The binder, a nanobody, covers a surface on a LytTR family transcriptional regulator from Dyadobacter luteus where several loops meet neighboring strands and short stretches of helix. The sequence shown may be just one domain of that protein.

Target: MGRTIFLSPDMITFMEGEGNYTYIYTTSGKKYLVSKTLKSLAMNLDSDFVRVHKSYLVNTKYVVERIEEERTLKMSCGKEVSISRRKMKEITGILDHADISATA

Starting binder: QVQLQESGGGLVQAGGSLRLSCVASGRTDGLPLTVWFRQAPGKERKFVAAIAGSSTEYAESVKGRFTISRDNAKNTVHLQMNSLKPEDTAVYYCHSVDYLRRKEYWGKGTQVTVSS

The two are predicted to dock like this:
């Protein structure tokens, strides 16, 4: 039996922290509960993953829409994730710069 | 912009196989994720399978029967569907995300009908 779950970062859409636990949402929108903090998981992820809220770490590759009036990101799996007010300017800058070299 | 086109649907008897294709055209260099969804009459659209890089994910109802794969040379993602069941009857849609432009794209769908 596969008690160890392997989740490639490429299949992770976003993570939601809840105390000492984190929900990891996959590309399907399915979630997995792990007994690690959001901070702990973030230490091993690349720069595509950005902390947008005290409770949310998003894979910026899978942001499909910004709903600025509501400080909300729509993810490719259909879920919506809140951006903290303090982070809004920073996140806007990151998303606008995500692939300047590829578009030039 | 990206255009997605599905093909390979049709009518097949239960136990049979079909191979769906999703061909991406246009500016495709920012498409890290391709997902197959399906929608049966009167039901919500449901996840079937996803591929990102070399990683794959499957709905439990299709695991072991369906295989998603990518042909980068042709900008094509395939869904090999084996051991088909009547409950697999649906319109199958491919979906991709252009993270460079923050847009999602959907194909028009291809009908799969599995007769008992």
């Amino acid at each position: 039996m596969g008690r160890t779950i392997f989740l490639s970062p490429d299949m992770i859409t976003f993570m939601e922290g809840e105390g000492n636990y984190t929900y990891i949402y996959t590309t399907s929108g399915k979630k997995y509960l792990v007994s690690k903090t959001l901070k702990s998981l973030a230490m091993n992820l690349d720069s595509d993953f950005v902390r947008v809220h005290k409770s949310y770490l998003v894979n910026t590759k899978y942001v499909v829409e910004r709903i600025e009036e509501e400080r909300t990101l729509k993810m490719s799996c259909g879920k919506e994730v809140s951006i903290s007010r303090r982070k809004m300017k920073e996140i806007t800058g990151i998303l606008d710069h995500a692939d300047i070299s590829a578009t030039a | 912009q990206v255009q997605l086109q599905e093909s390979g649907g049709g009518l097949v008897q239960a136990g049979g196989s079909l191979r769906l294709s999703c061909v991406a055209s246009g500016r495709t260099d920012g498409l890290p994720l391709t997902v197959w969804f399906r929608q049966a009459p009167g039901k919500e659209r449901k996840f079937v399978a996803a591929i990102a890089g070399s990683s794959t994910e499957y709905a439990e109802s299709v695991k072991g029967r369906f295989t998603i794969s990518r042909d980068n040379a042709k900008n094509t993602v395939h869904l090999q569907m084996n051991s088909l069941k009547p409950e697999d009857t649906a319109v199958y849609y491919c979906h991709s995300v252009d993270y460079l432009r923050r847009k999602e794209y959907w194909g028009k769908g291809t009908q799969v009908t599995v007769s008992s």

Numbering runs sequentially along each chain, with no antibody scheme applied. Every structure and effect here comes from computer prediction, and none has been confirmed by experiment. Each trial mutates the binder that is the running best at the time.

Trial 1. Does K103→L, in CDR3, reduce the binder's affinity for the target?

Prediction: Yes, affinity seems to decrease. The lysine only grazes the target's V64, and the leucine variant cannot be placed reliably. So faint a contact does not explain the loss, and the starting design stays.

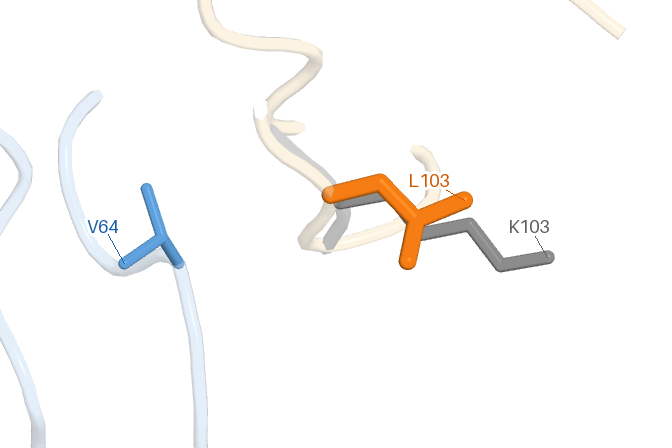
K103→L beside the target's V64, with the old side chain gray, the new one orange and target residues blue. Each close-up shows one of several predicted models, with close polar atoms joined by dashes; the text goes by what most predictions agree on, which may be fewer bonds.

Trial 2. Which better describes the H95→F variant, altered at the base of CDR3: a stronger binder than the running best, or a weaker one?

Prediction: A much weaker one. The histidine just brushes the target's S76, and with phenylalanine no dependable complex emerges. A larger ring without polar atoms may fit poorly here or disturb the footing of the loop.

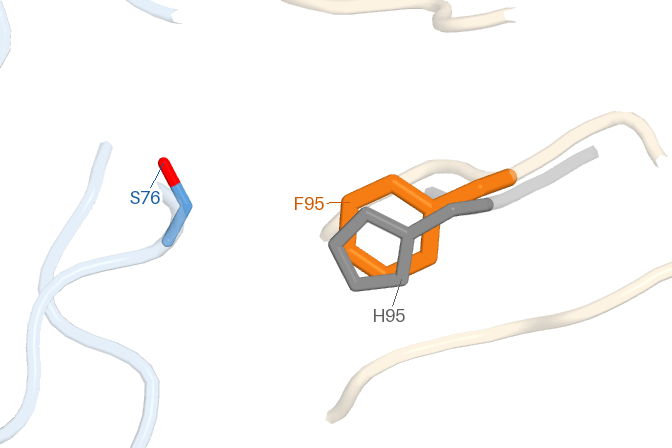
H95→F beside the target's S76.

Trial 3. Will P32→I in CDR1, together with E57→A in CDR2, let the binder engage the target more strongly?

Prediction: No, far less strongly. The proline rests against the target's K61 and Y62, while the glutamate hydrogen-bonds to its T26, T27 and S28, including the S28 backbone. The variant has no trustworthy placement. Alanine cannot make those bonds, a plausible cause, but the trial does not separate the two mutations.

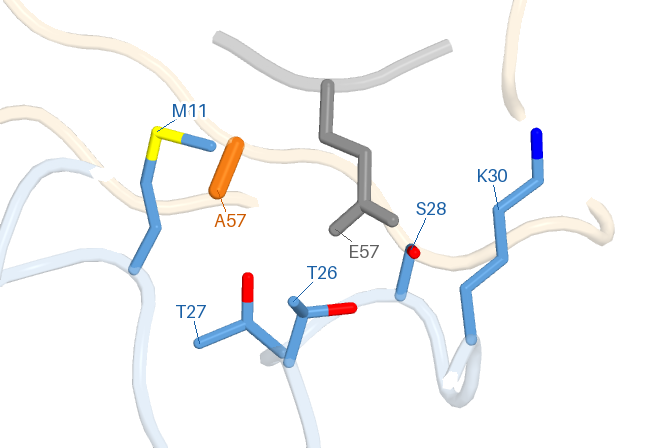
E57→A with the target's M11, T26, T27, S28 and K30.

Trial 4. Does S55→L, in CDR2, reduce the binder's affinity?

Prediction: Yes, affinity seems to fall sharply. The serine hydrogen-bonds to the target's S8 and lies against its M11. Leucine might seem a good partner for methionine, yet the binding mode becomes uncertain, probably because it removes the hydroxyl and adds bulk.

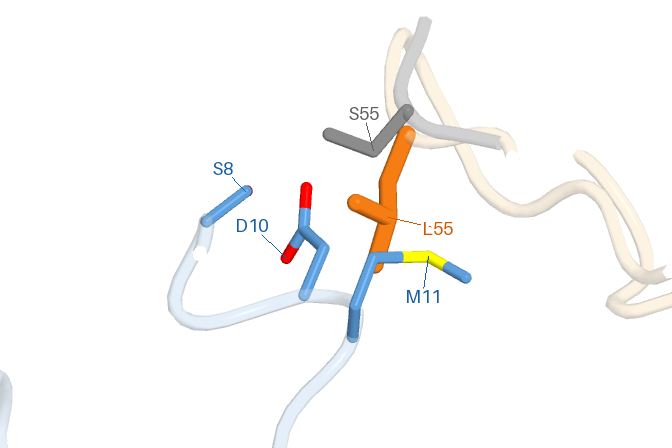
S55→L overlaid on the earlier pose, with the target's S8, D10 and M11.

Trial 5. Is the E57→S variant a stronger binder than the running best, or a weaker one?

Prediction: A much weaker one. The glutamate's hydrogen bonds to the target's T26, T27 and S28 give way to an unsettled complex. Serine is polar, but like alanine it is short and uncharged, so the site seems to need the reach of glutamate and its carboxylate.

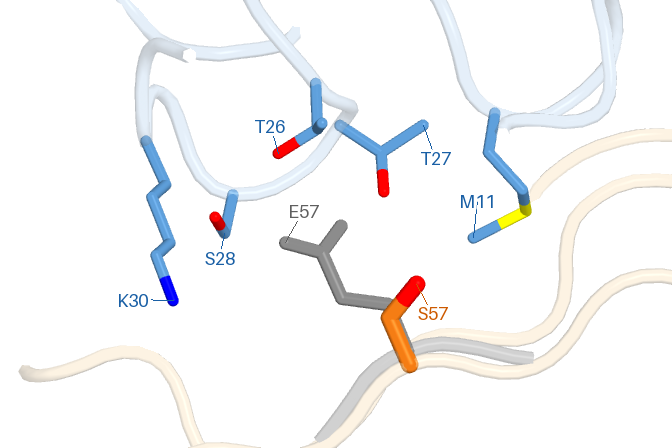
E57→S overlaid on the earlier pose, with the target's T26, T27 and S28.

Trial 6. Will R102→H, in CDR3, let the binder engage the target more strongly?

Prediction: Yes, more strongly. The arginine hydrogen-bonds to the backbone of the target's T60 and leans on its L95. Histidine keeps both contacts and adds a hydrogen bond to the L95 backbone. A compact ring with polar nitrogens may serve this spot better than a long, flexible chain. This variant becomes the running best.

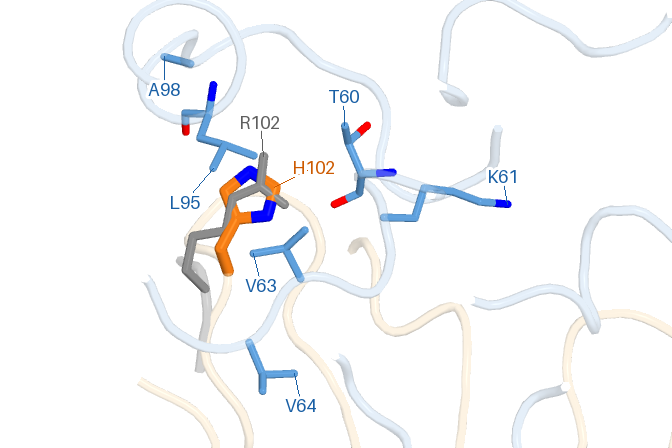
R102→H with the target's T60, V63 and L95.

Trial 7. Do L33→M in CDR1 and S55→D in CDR2 together reduce the binder's affinity?

Prediction: Yes, affinity seems to drop steeply. The leucine nestles against the target's T27 and Y62, and the serine bonds to its S8. After the swap, the binder's position is unclear. Methionine may fill the space differently, and aspartate brings negative charge near the target's D10; either or both could be responsible.

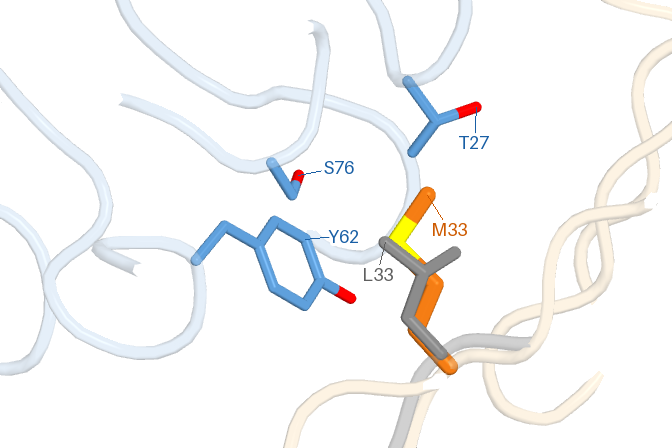
L33→M overlaid on the earlier pose, with the target's T27, Y62 and S76.

Trial 8. Which better describes the H102→G variant: a stronger binder than the running best, or a weaker one?

Prediction: A far weaker one. Glycine has no side chain to reach the backbone of the target's T60 and L95 or to cover the L95 side chain, and no reliable arrangement is found. The added flexibility may also loosen CDR3.

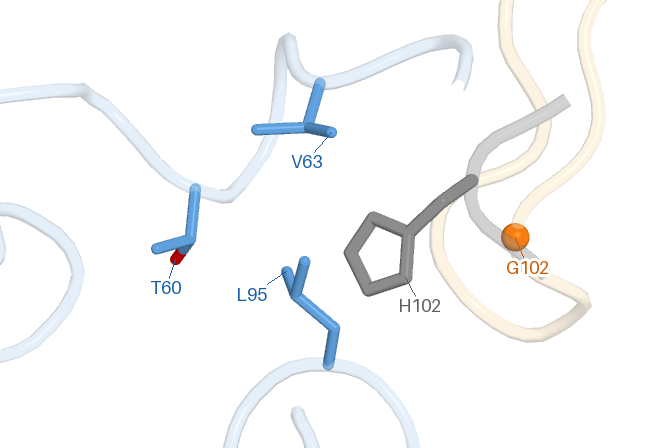
H102→G overlaid on the earlier pose, with the target's T60, V63 and L95.

Trial 9. Will V97→G, in CDR3, let the binder engage the target more strongly?

Prediction: No, much less strongly. The valine makes a hydrophobic contact with the target's V64, whereas the glycine variant docks with little certainty. Removing the branched side chain probably leaves a gap over this nonpolar patch.

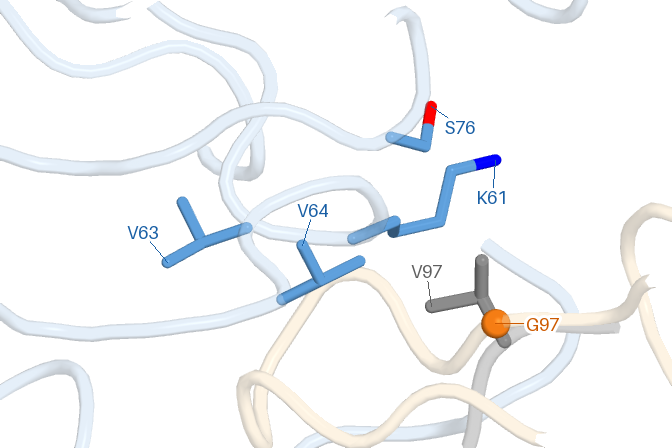
V97→G overlaid on the earlier pose, with the target's K61, V63, V64 and S76.

Trial 10. Does Y99→K, in CDR3, reduce the binder's affinity?

Prediction: Yes, affinity seems to decrease greatly. The tyrosine lies against the target's K61, and with lysine the complex is poorly defined. Repulsion between the neighboring positive charges is one possible reason.

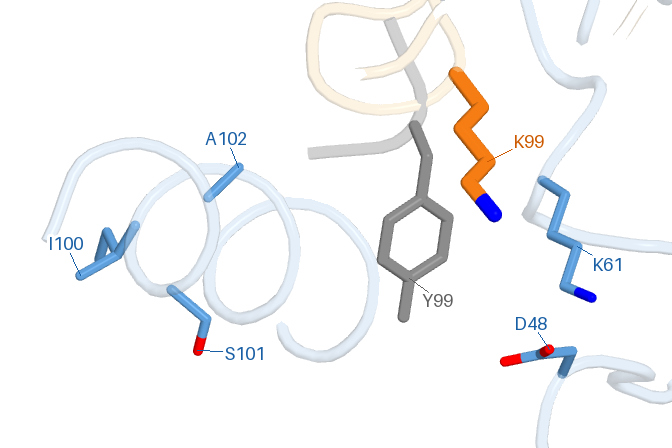
Y99→K with the target's D48, K61 and A102.

Trial 11. Is the H102→M variant a stronger binder than the running best, or a weaker one?

Prediction: A much weaker one. Methionine could in principle replace the histidine's contact with the side chain of the target's L95, but it cannot donate hydrogen bonds to the T60 and L95 backbone, and the variant finds no convincing fit. Arginine and histidine both carry donors that glycine and methionine lack, suggesting that polar contact matters here.

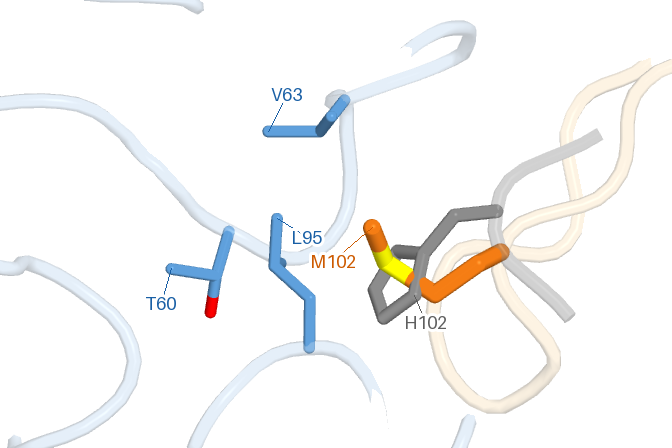
H102→M overlaid on the earlier pose, with the target's T60, V63 and L95.

Trial 12. Will P32→V let the binder engage the target more strongly?

Prediction: Yes, more strongly. In the running best, the proline sits against the target's Y62, and valine does the same, so the contacts alone do not explain the gain. Releasing proline's backbone constraint may help CDR1 settle. Isoleucine would also release it, but appears only alongside E57→A and cannot be judged separately. V32 joins H102 in the running best.

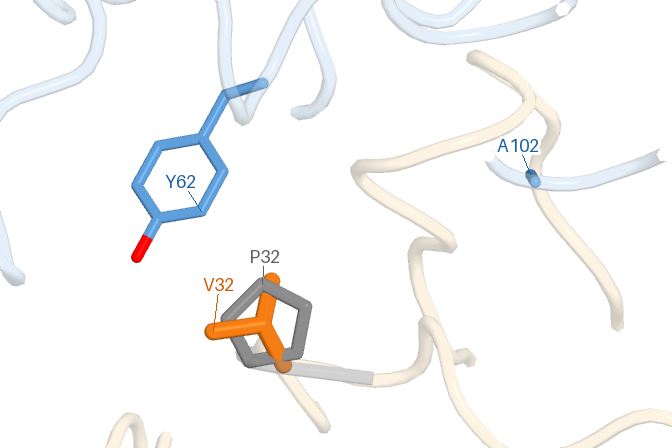
P32→V with the target's Y62 and A102.

Trial 13. Does A50→Y, in CDR2, reduce the binder's affinity?

Prediction: Yes, affinity seems to decline severely. The alanine lightly touches the target's M11 and T27, and tyrosine leaves the binder without a clear seat. There is probably too little room for an aromatic ring.

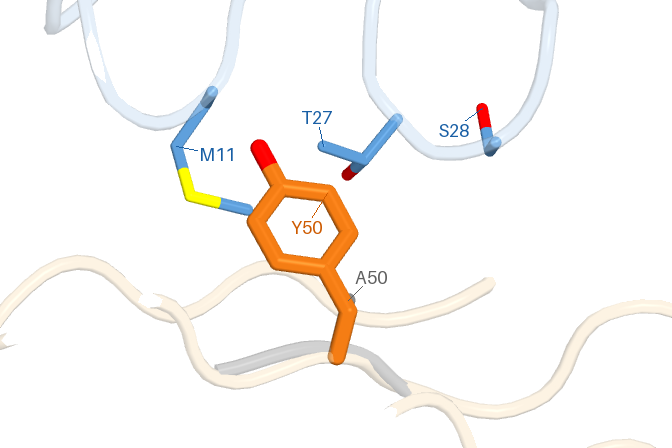
A50→Y overlaid on the earlier pose, with the target's M11, T27 and S28.

Trial 14. With R27→K in CDR1 and L100→F in CDR3, is the binder stronger than the running best, or weaker?

Prediction: Much weaker. The arginine skims the target's T103 and the leucine skims its A98 and D99, all near the end of the chain. Both substitutions are fairly conservative, yet the variant cannot be positioned with confidence. These marginal contacts explain little, and neither mutation can be singled out.

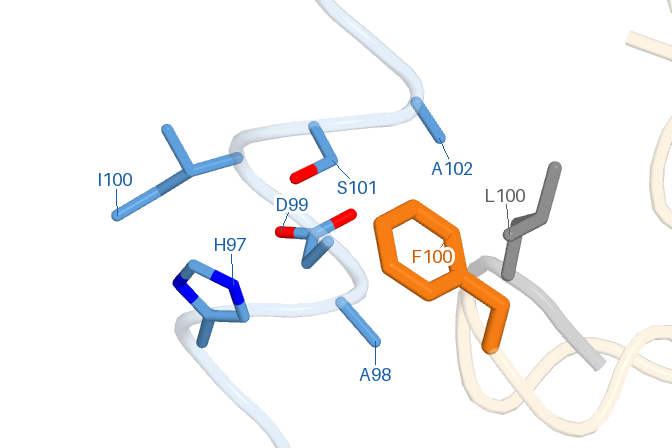
L100→F overlaid on the earlier pose, with the target's A98, D99 and A102.

Trial 15. Will L33→A, together with R101→L in CDR3, let the binder engage the target more strongly?

Prediction: No, far less strongly. The leucine at 33 spans the target's T27 and Y62, while the arginine only edges up to its D99 and A102. The resulting complex is doubtful. Shrinking the leucine may open a cavity, and losing the arginine may remove some attraction to the target's D99, but their shares are unknown.

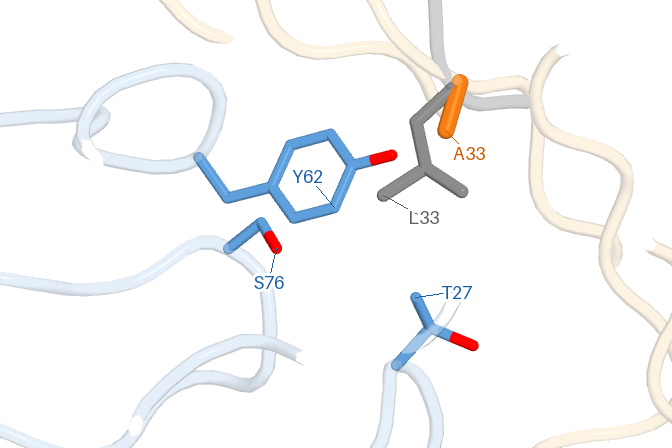
L33→A overlaid on the earlier pose, with the target's T27, Y62 and S76.

Trial 16. Does Y99→N reduce the binder's affinity?

Prediction: Yes, affinity seems to decrease markedly. Asparagine still lies against the target's K61, as tyrosine does, so the contacts do not account for the loss. Because asparagine is neutral, charge repulsion cannot be a general explanation for this position either.

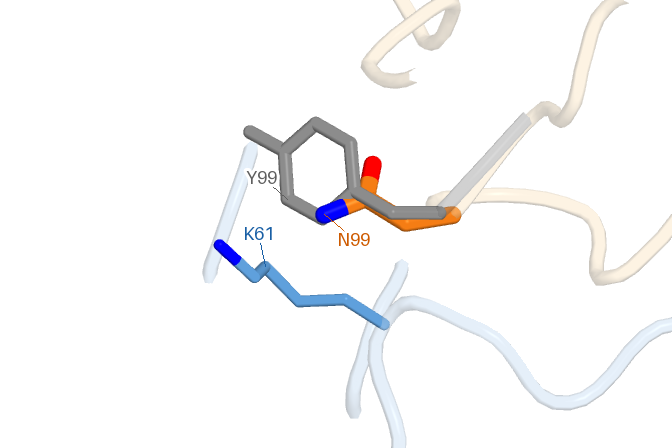
Y99→N beside the target's K61.

Trial 17. With R27→Q and Y99→G, is the binder stronger than the running best, or weaker?

Prediction: Stronger. Glutamine gives up the arginine's faint contact with the target's T103, and glycine only grazes the K61 that tyrosine leans on. Less contact is no obvious reason for a gain. Glycine may let CDR3 bend in a way that tyrosine, lysine and asparagine do not, or the glutamine may be responsible. Both mutations enter the running best.

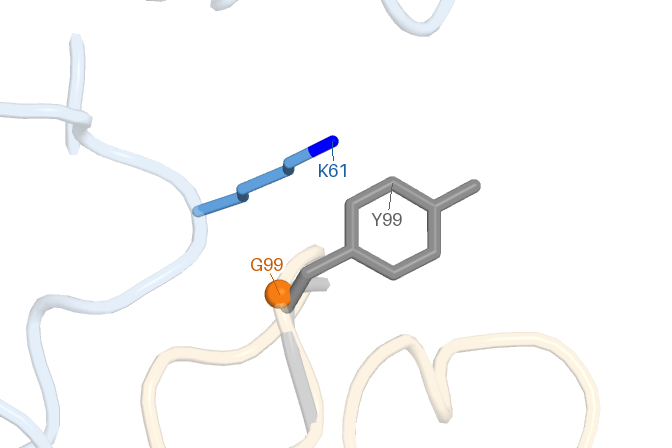
Y99→G beside the target's K61.

Trial 18. Will E104→V, in CDR3, let the binder engage the target more strongly?

Prediction: No, less strongly. The glutamate rests on the target's V64 and forms a salt bridge with its K74. Valine keeps only the V64 contact. The binder's V97 also trades the target's Y62 and V64 for S76, so the loss likely reflects both the missing charge pair and altered packing nearby.

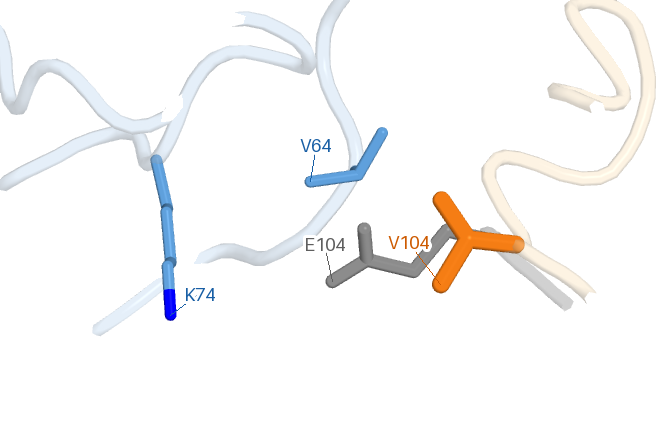
E104→V with the target's V64 and K74.

The best design overall comes from trial 17 and carries R27→Q, P32→V, Y99→G and R102→H. Its interface is modelled with confidence, and it is predicted to bind far better than the starting design.

Final binder: QVQLQESGGGLVQAGGSLRLSCVASGQTDGLVLTVWFRQAPGKERKFVAAIAGSSTEYAESVKGRFTISRDNAKNTVHLQMNSLKPEDTAVYYCHSVDGLRHKEYWGKGTQVTVSS

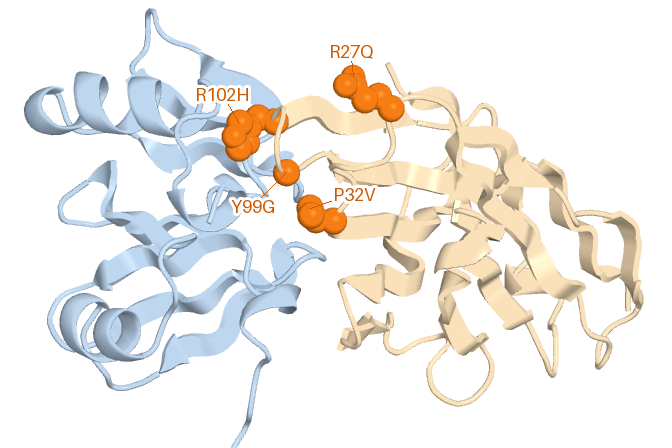
The final complex, with the target pale blue, the binder pale orange and the side chains that differ from the start as orange spheres.

Against this target, the predictions favor polar anchors around a hydrophobic patch. In CDR2, they favor glutamate at 57 for hydrogen bonds to the target's T26, T27 and S28, serine at 55 for its S8, and a small residue at 50. In CDR3, they favor histidine at 102, which in the final model bonds to the backbone of the target's T60 and V63 while covering L95, and glutamate at 104 opposite its K74. The target's Y62 and V64 suit aliphatic partners: the binder's V32, V97 and L33, though position 33 is varied only in paired mutations. The binder's F47 and A52 contact the target's S28 and D10 but remain untested, and Q27 and G99 are supported only as a pair.

The predictions disfavor shortening the binder's E57, stripping V97 to glycine, removing the polar groups at 102 or 104, adding bulk at 50 or 55, and placing lysine or asparagine at 99. Even lightly touching residues such as the binder's H95 and K103 appear to resist nonpolar replacement.